# Designing a nanobody against L-rhamnose mutarotase

The target was L-rhamnose mutarotase from the Terrabacteria group.

Target sequence: MTRVCFQLRIDPDRLDEYRHRHAAVWPEMLRELEASGRRNYSLFLRPDGLLIGYYETDSATASDAHLAQSRVAAIWEEYMADLFVGRSGRADQAAITLEEVFHLEDQLAELDQHHPHAGTTPPLDDSDPNEGER

Starting nanobody, numbered sequentially along the chain: QVQLQESGGGLVQAGGSLRLSCAVSGSISELYQMDWYRQAPGKQRELVASLTRDGITNYADSVKGRFTITRDNAKNTVYLQMNSLKPEDTAVYYCHAIELDLSESPRLNQYWGQGTQVTVSS

The two are predicted to dock like this:
Amino acid sequence: MTRVCFQLRIDPDRLDEYRHRHAAVWPEMLRELEASGRRNYSLFLRPDGLLIGYYETDSATASDAHLAQSRVAAIWEEYMADLFVGRSGRADQAAITLEEVFHLEDQLAELDQHHPHAGTTPPLDDSDPNEGER
Amino acid sequence: QVQLQESGGGLVQAGGSLRLSCAVSGSISELYQMDWYRQAPGKQRELVASLTRDGITNYADSVKGRFTITRDNAKNTVYLQMNSLKPEDTAVYYCHAIELDLSESPRLNQYWGQGTQVTVSS
Repeated sequence: MTRVCFQLRIDPDRLDEYRHRHAAVWPEMLRELEASGRRNYSLFLRPDGLLIGYYETDSATASDAHLAQSRVAAIWEEYMADLFVGRSGRADQAAITLEEVFHLEDQLAELDQHHPHAGTTPPLDDSDPNEGER
Repeated sequence: QVQLQESGGGLVQAGGSLRLSCAVSGSISELYQMDWYRQAPGKQRELVASLTRDGITNYADSVKGRFTITRDNAKNTVYLQMNSLKPEDTAVYYCHAIELDLSESPRLNQYWGQGTQVTVSS
């Protein structure tokens, strides 16, 4: 499972139209996003036109390849193209991917692995000494 | 080919009402979405109202509560009822349609009318 966060720039004079076009995204486009392996996909819009996207996937490379080959996605991007600042072409190919610097559950899992809670059996009984004795 | 022809524009005093019509050549029920746009002098064309085939409507904040988009499938016509008109509503109003063709070669077709002038005097 990979978490992906990206950003794009929307024309700040066209934000209402951006919202209108996303209020009922084409069912065929929704199915293409699902088929590409994207889950928990949300878009967030700042009033100055900064767009932040977040999704989860098993393979970002496979997801990007699927959408790059999709005729439905290409038509959707053609429909959306006039709303992006300083661009021609597909918005999904011009997005800037952001670096993940913190994930709470990853760090909590590290704590549980090194500091088992009360009622948790220590790994010594598990026959896997490499994990519990290093 | 789909052709769109607007009518119903004109001069009206502030606070008045107008109803715009958009006659569609062919079957309106096969269009994915119908929209009204407007363009005031010196400004960009903006979306005013939209209506999907499934009946979902959206409105620009500036017209919400005053304008209503509807359709009559039997007459192949889309309407924009404009109430409580303001001088700021003065613009050329355009009908717009989206046909989504998902057959052998999926493609998007967009159609525009020629526009109808709406002038709201103060």

All structures and outcomes here were computed, and none was confirmed by experiment.

## 1. Pro106Arg

The starting design served as the first baseline. Its Pro106, in the CDR3 loop, rested against the target's Arg71 and was swapped for arginine. The variant scored below the baseline, and the model could not place it with confidence. Bringing two positive side chains together may have been unfavorable, as may losing proline's rigidity.

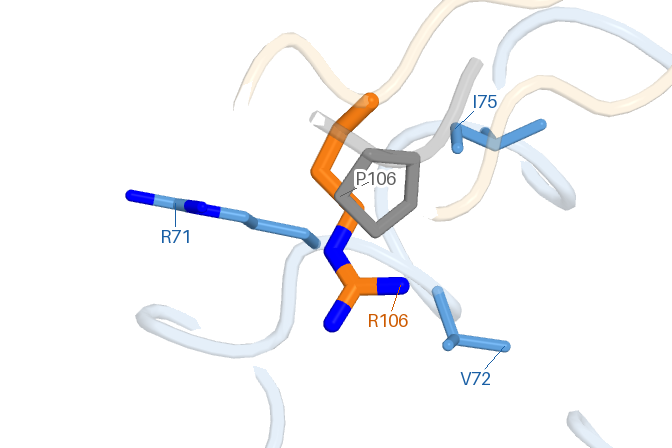
Pro106Arg beside target Arg71, Val72 and Ile75, with the old side chain gray, the new one orange and target residues blue. Each close-up shows one of several predicted models, with close polar atoms joined by dashes; a bond that most other predictions lack is treated as absent in the text.

## 2. Gln33Val

Gln33, in CDR1, only grazed the target's Tyr79. Swapping it for valine was disfavored by the calculation. No reliable pose emerged, and so faint an original contact does little to explain the loss.

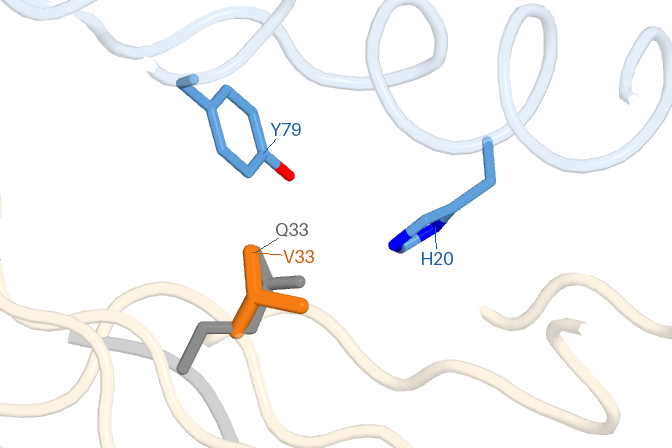
Gln33Val with target His20 and Tyr79.

## 3. Leu102Lys

Lysine replaced Leu102, a CDR3 residue lying against the target's Glu28. The modelled interface deteriorated, and the binding pose became uncertain. Although lysine could in principle pair with glutamate, hydrophobic packing may have mattered more here than an opposite charge.

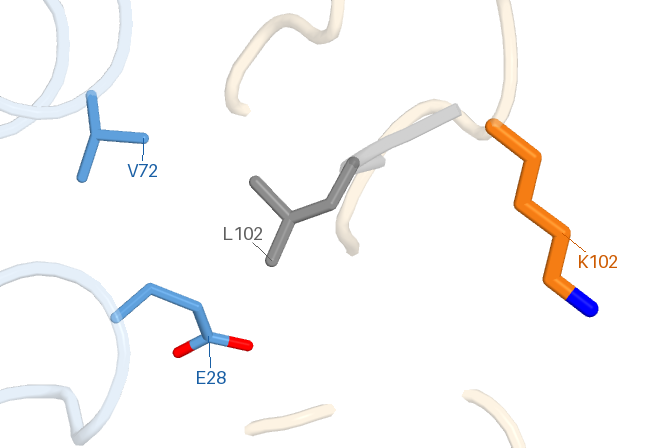
Leu102Lys laid onto the earlier design's pose, near target Glu28 and Val72.

## 4. Tyr32Asn and Pro106Arg

The CDR1 residue Tyr32, which leaned on the target's Trp26 and Pro27, became asparagine, while Pro106, beside target Arg71, again became arginine. The variant scored about level with the baseline and was not kept.

Asn32 just brushed target Glu28, Arg106 lay against Arg71, and the binder's Asn58 gained contact with target Ala23. Arginine at 106 was therefore tolerable in this company, so charge repulsion cannot be the whole account of variant 1.

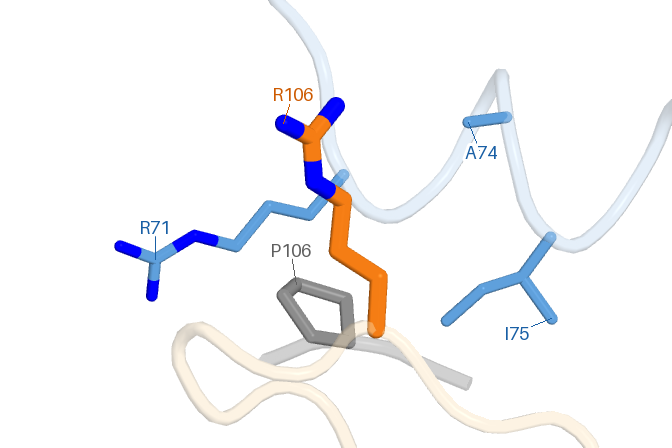
Pro106Arg near target Arg71, Ala74 and Ile75, with the old binder laid onto the new pose.

## 5. Tyr59His and Leu102Gln

Tyr59, in CDR2, made a backbone-mediated hydrogen bond with the target's His20, and Leu102 touched target Glu28. With histidine and glutamine in their places, the variant was less likely to bind, by the model. It had no dependable pose. A polar residue at 102 may again have been a poor substitute for leucine, but either swap could have been responsible.

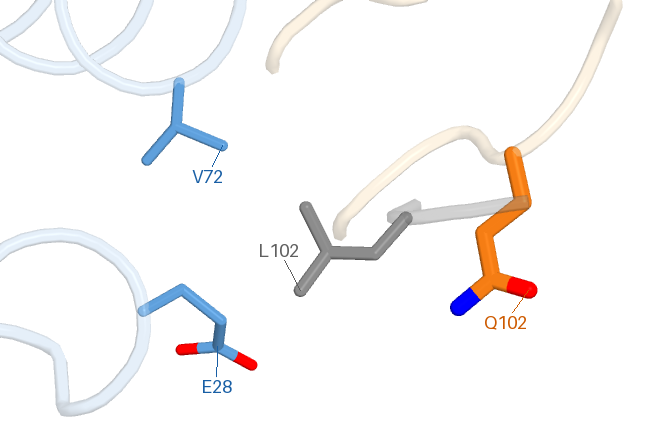
Leu102Gln laid onto the earlier design's pose, near target Glu28 and Val72.

## 6. Leu102Ala

Here the leucine facing target Glu28 was trimmed to alanine. The variant scored below the baseline and could not be docked confidently. Since alanine adds no charge or polarity, the result suggested that the position needed bulk as well as hydrophobic character.

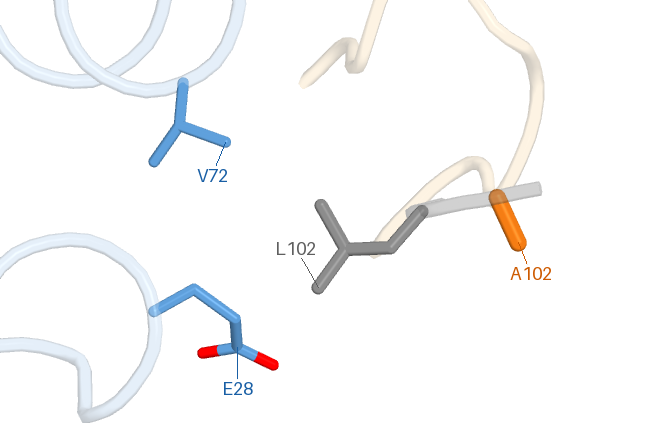
Leu102Ala laid onto the earlier design's pose, near target Glu28 and Val72.

## 7. Arg107Lys and Gln110Pro

Two CDR3 residues at the fringe of the interface changed together: Arg107, which skimmed target Ile75, and Gln110, which skimmed target Tyr79. The calculation disfavored the pair and gave no trustworthy pose. Proline might have distorted the loop's backbone, though the contacts offer no explanation.

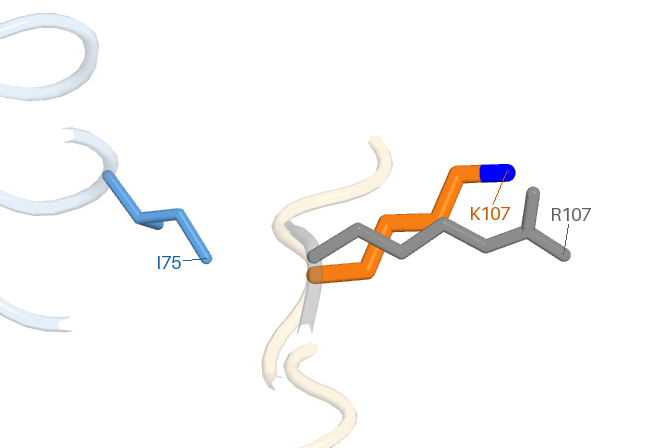
Arg107Lys with target Ile75.

## 8. Ile98Leu and Arg107Gly

In CDR3, Ile98 sat against the target's Tyr79 and became leucine, while Arg107, in marginal contact with target Ile75, became glycine. The modelled interface improved, and both swaps were carried into a new baseline.

Leu98 reached target Trp26 as well as Tyr79, whereas Gly107 only grazed Ile75 and Glu78. Elsewhere, the binder's Leu47 and Asn58 gained backbone-mediated hydrogen bonds with target Glu17 and His20, respectively. Leu102 picked up target Val72, and Leu108 lost Trp26. A differently branched side chain and a more flexible loop may have let the binder settle, but this variant could not apportion the credit.

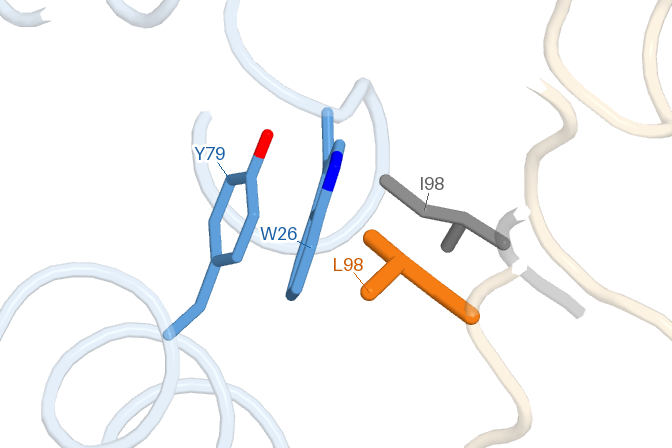
Ile98Leu with target Trp26 and Tyr79.

## 9. Leu102Phe

Leu102 now lay against the target's Arg71, Val72 and Ile75, with a backbone hydrogen bond to Arg71. Swapping it for phenylalanine gave a variant that scored above the baseline and replaced it.

Phe102 kept the hydrogen bond and touched target Trp26, Glu28, Val72 and Ile75. The larger ring probably bridged the Trp26 region and the helix carrying Val72 and Ile75, consistent with the poor showing of smaller or polar residues. The binder also gained packing on target Ala23, Ala24 and Pro27, although its Tyr32 lost Glu28 and its Gln33 lost a hydrogen bond to Trp26.

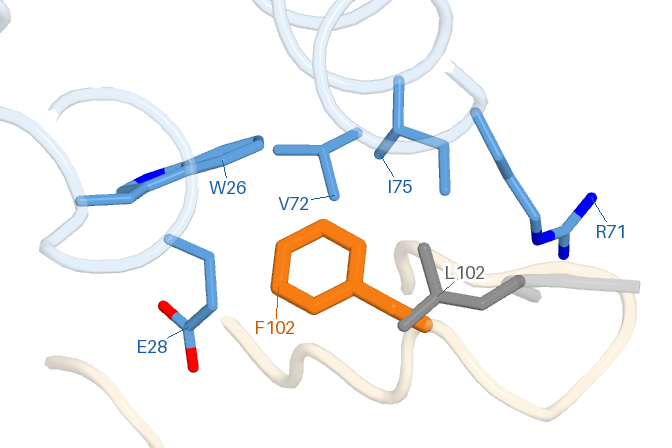
Leu102Phe among target Trp26, Glu28, Arg71, Val72 and Ile75.

## 10. Asn58Asp and Leu100Arg

Asn58 in CDR2, touching target Ala23, became aspartate, and Leu100 in CDR3, resting on target Trp26, became arginine. The variant scored far below the baseline, with no convincing pose. Each swap put a charge against a nonpolar side chain, where shedding water is costly, so either or both may have done the damage.

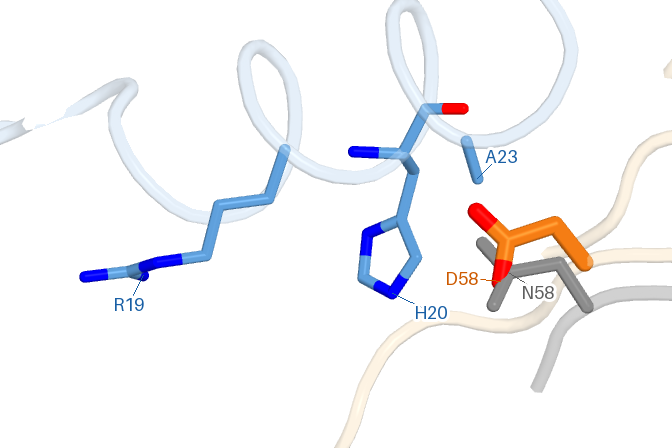
Asn58Asp with target Arg19, His20 and Ala23.

## 11. Tyr32Leu and Arg53Tyr

Tyr32 hydrogen-bonded to the backbone of target Ala24 and lay against Trp26 and Pro27, while Arg53, in CDR2, made only glancing contact with target Glu28. Swapping them for leucine and tyrosine was strongly disfavored by the calculation, and the pose was left unresolved. Leucine cannot make a side-chain hydrogen bond, and tyrosine lacks arginine's attraction to glutamate, but the two effects could not be separated.

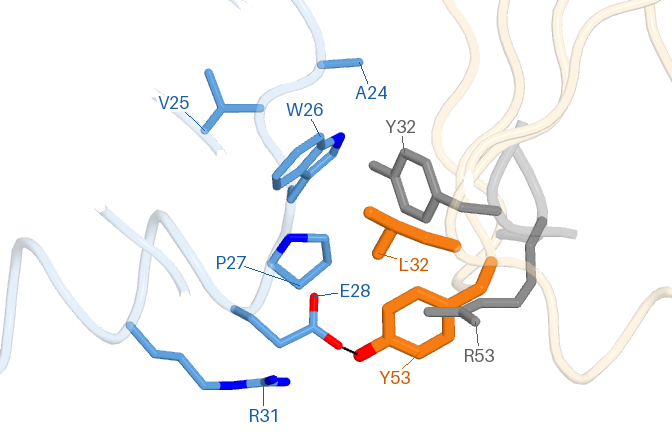
Tyr32Leu and Arg53Tyr with target Ala24, Val25, Trp26, Pro27, Glu28 and Arg31.

## 12. Asn58Ile

Asn58, still beside target Ala23, was this time swapped for isoleucine alone. By the model, the variant was more likely to bind, and it became the baseline.

Ile58 covered target His20, Ala23 and Ala24. Two alanines and a histidine ring offer a largely nonpolar surface, which probably suited a hydrocarbon side chain better than an amide. The binder's Tyr32 regained its packing and hydrogen bond with target Glu28 while leaving Pro27. Framework residue Leu47 gained packing on target Glu17, and Leu98 lost Trp26.

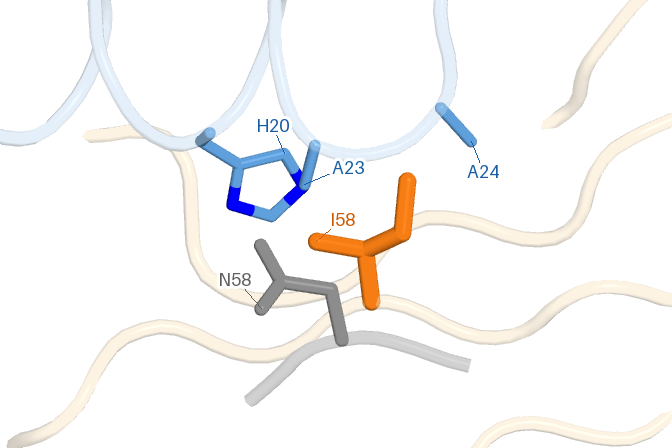
Asn58Ile with target His20, Ala23 and Ala24.

## 13. Gly107Arg

Gly107, which lightly touched target Arg71 and Ile75, was returned to its original arginine. The modelled interface deteriorated.

Arg107 merely brushed Ile75. The binder's Pro106 gained contact with target Arg71, but Phe102 lost its backbone hydrogen bond there, and Leu47 and Ser50 lost packing on target Glu17 and His20. Glycine thus helped in its own right in this background, perhaps through loop shape or by keeping a positive charge away from Arg71.

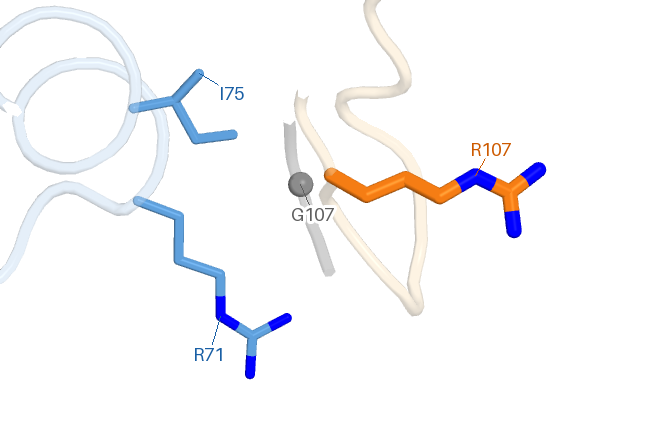
Gly107Arg with target Arg71 and Ile75.

## 14. Tyr32Gly and Glu104Lys

Tyr32, which lay against target Trp26 and Glu28 and hydrogen-bonded to the latter, became glycine. Glu104, a CDR3 residue with a backbone hydrogen bond to target Arg71, became lysine. Together the swaps scored below the baseline.

Gly32 made no lasting contact, whereas Lys104 kept the backbone bond. Losing the tyrosine's contacts was a plausible cause, though asparagine had been tolerated there in variant 4, and the charge reversal near Arg71 may also have counted.

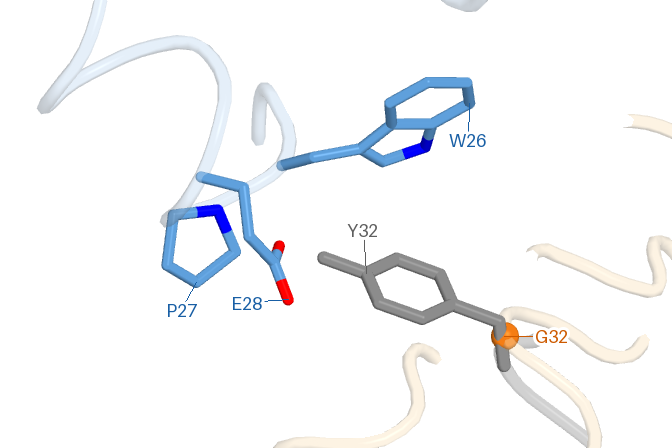
Tyr32Gly with target Trp26, Pro27 and Glu28.

## 15. Arg53Ser

In this baseline, Arg53 formed a salt bridge with the target's Glu28. The calculation disfavored swapping it for serine.

Ser53 had no stable contact with the target. The binder's Ser50 also lost its hydrogen bond and packing with target His20, and Leu47 lost its packing on Glu17. Arginine's reach and charge probably helped to hold this side of the nanobody in place.

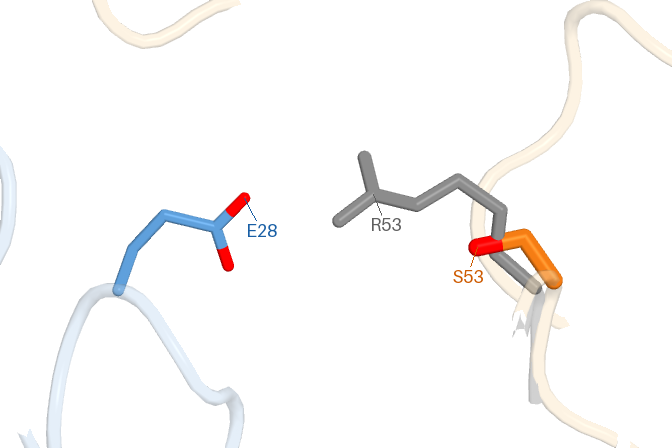
Arg53Ser with target Glu28.

## 16. Asp101Glu and Phe102Pro

Asp101, at the edge of target Arg71 and Ile75, became glutamate. Its CDR3 neighbor Phe102, which spanned target Trp26, Glu28, Val72 and Ile75 and hydrogen-bonded to Arg71, became proline. The modelled interface deteriorated sharply.

Pro102 held no steady contact, while Glu101 made a backbone hydrogen bond to Arg71 and Glu104 lost its own. The binder's Leu100 moved from target Trp26 to Ile75, and Gln33 gained hydrogen bonds to Trp26 and Tyr79. These gains evidently did not compensate. Removing the aromatic ring and constraining the loop seemed the likeliest cause, although the swaps were not tested apart.

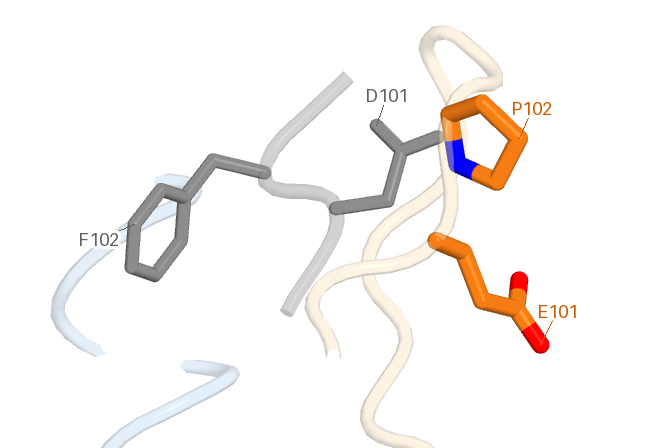
Phe102Pro and Asp101Glu, with the old binder laid onto the new pose and no target residue close enough to be drawn.

## 17. Phe102Val and Leu108Pro

Phe102, reaching from target Trp26 to Ile75, was swapped for valine, and Leu108 in CDR3, lying on target Glu78 and Tyr79, for proline. The variant was much less likely to bind, by the model.

Val102 touched Arg71 and Ile75 but lost Trp26, Glu28, Val72 and the backbone hydrogen bond. Pro108 met Ile75 and Tyr79, and the binder's Glu104 lost its bond to Arg71. Valine was probably too short to bridge the site, and proline may have added strain to the loop.

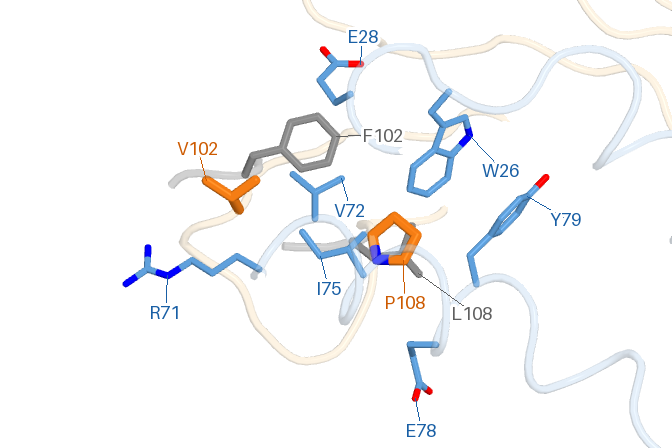
Phe102Val and Leu108Pro with target Trp26, Glu28, Arg71, Val72, Ile75, Glu78 and Tyr79.

## What the predictions favor

The best design was variant 12, carrying Asn58Ile, Ile98Leu, Leu102Phe and Arg107Gly. It scored far above the starting nanobody, and its interface was predicted with confidence.

Final sequence: QVQLQESGGGLVQAGGSLRLSCAVSGSISELYQMDWYRQAPGKQRELVASLTRDGITIYADSVKGRFTITRDNAKNTVYLQMNSLKPEDTAVYYCHALELDFSESPGLNQYWGQGTQVTVSS

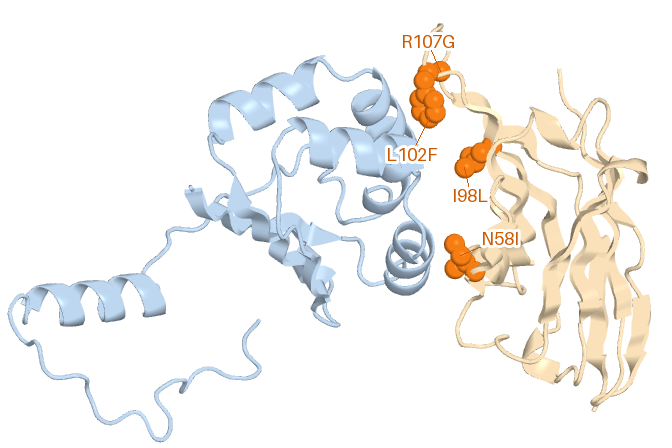
The whole final complex, with the target pale blue, the binder pale orange and side chains that differ from the start as orange spheres.

The predictions favored hydrophobic side chains large enough to cover the target's nonpolar patches. The clearest cases were phenylalanine at binder position 102, spanning target Trp26, Glu28, Val72 and Ile75, and isoleucine at 58, over His20, Ala23 and Ala24. The binder's Leu100 on target Trp26, Leu98 and Leu108 on Tyr79, and Ile56 on Ala24 completed the packing, though none was tested alone.

Polar contacts accompanied this packing. Target Glu28 favored a long, positive partner at binder position 53 and also hydrogen-bonded with Tyr32. The binder's Tyr37 and Ser50 bonded to target Glu17 and His20, with Leu47 against both. Target Arg71 was held by backbone hydrogen bonds with binder positions 102 and 104, and glycine was preferred to arginine at nearby 107.

The predictions argued against small or polar residues at 102 and against giving up Arg53. Less certainly, because those swaps came in pairs, they also argued against charges at 58 or 100 and new prolines in CDR3.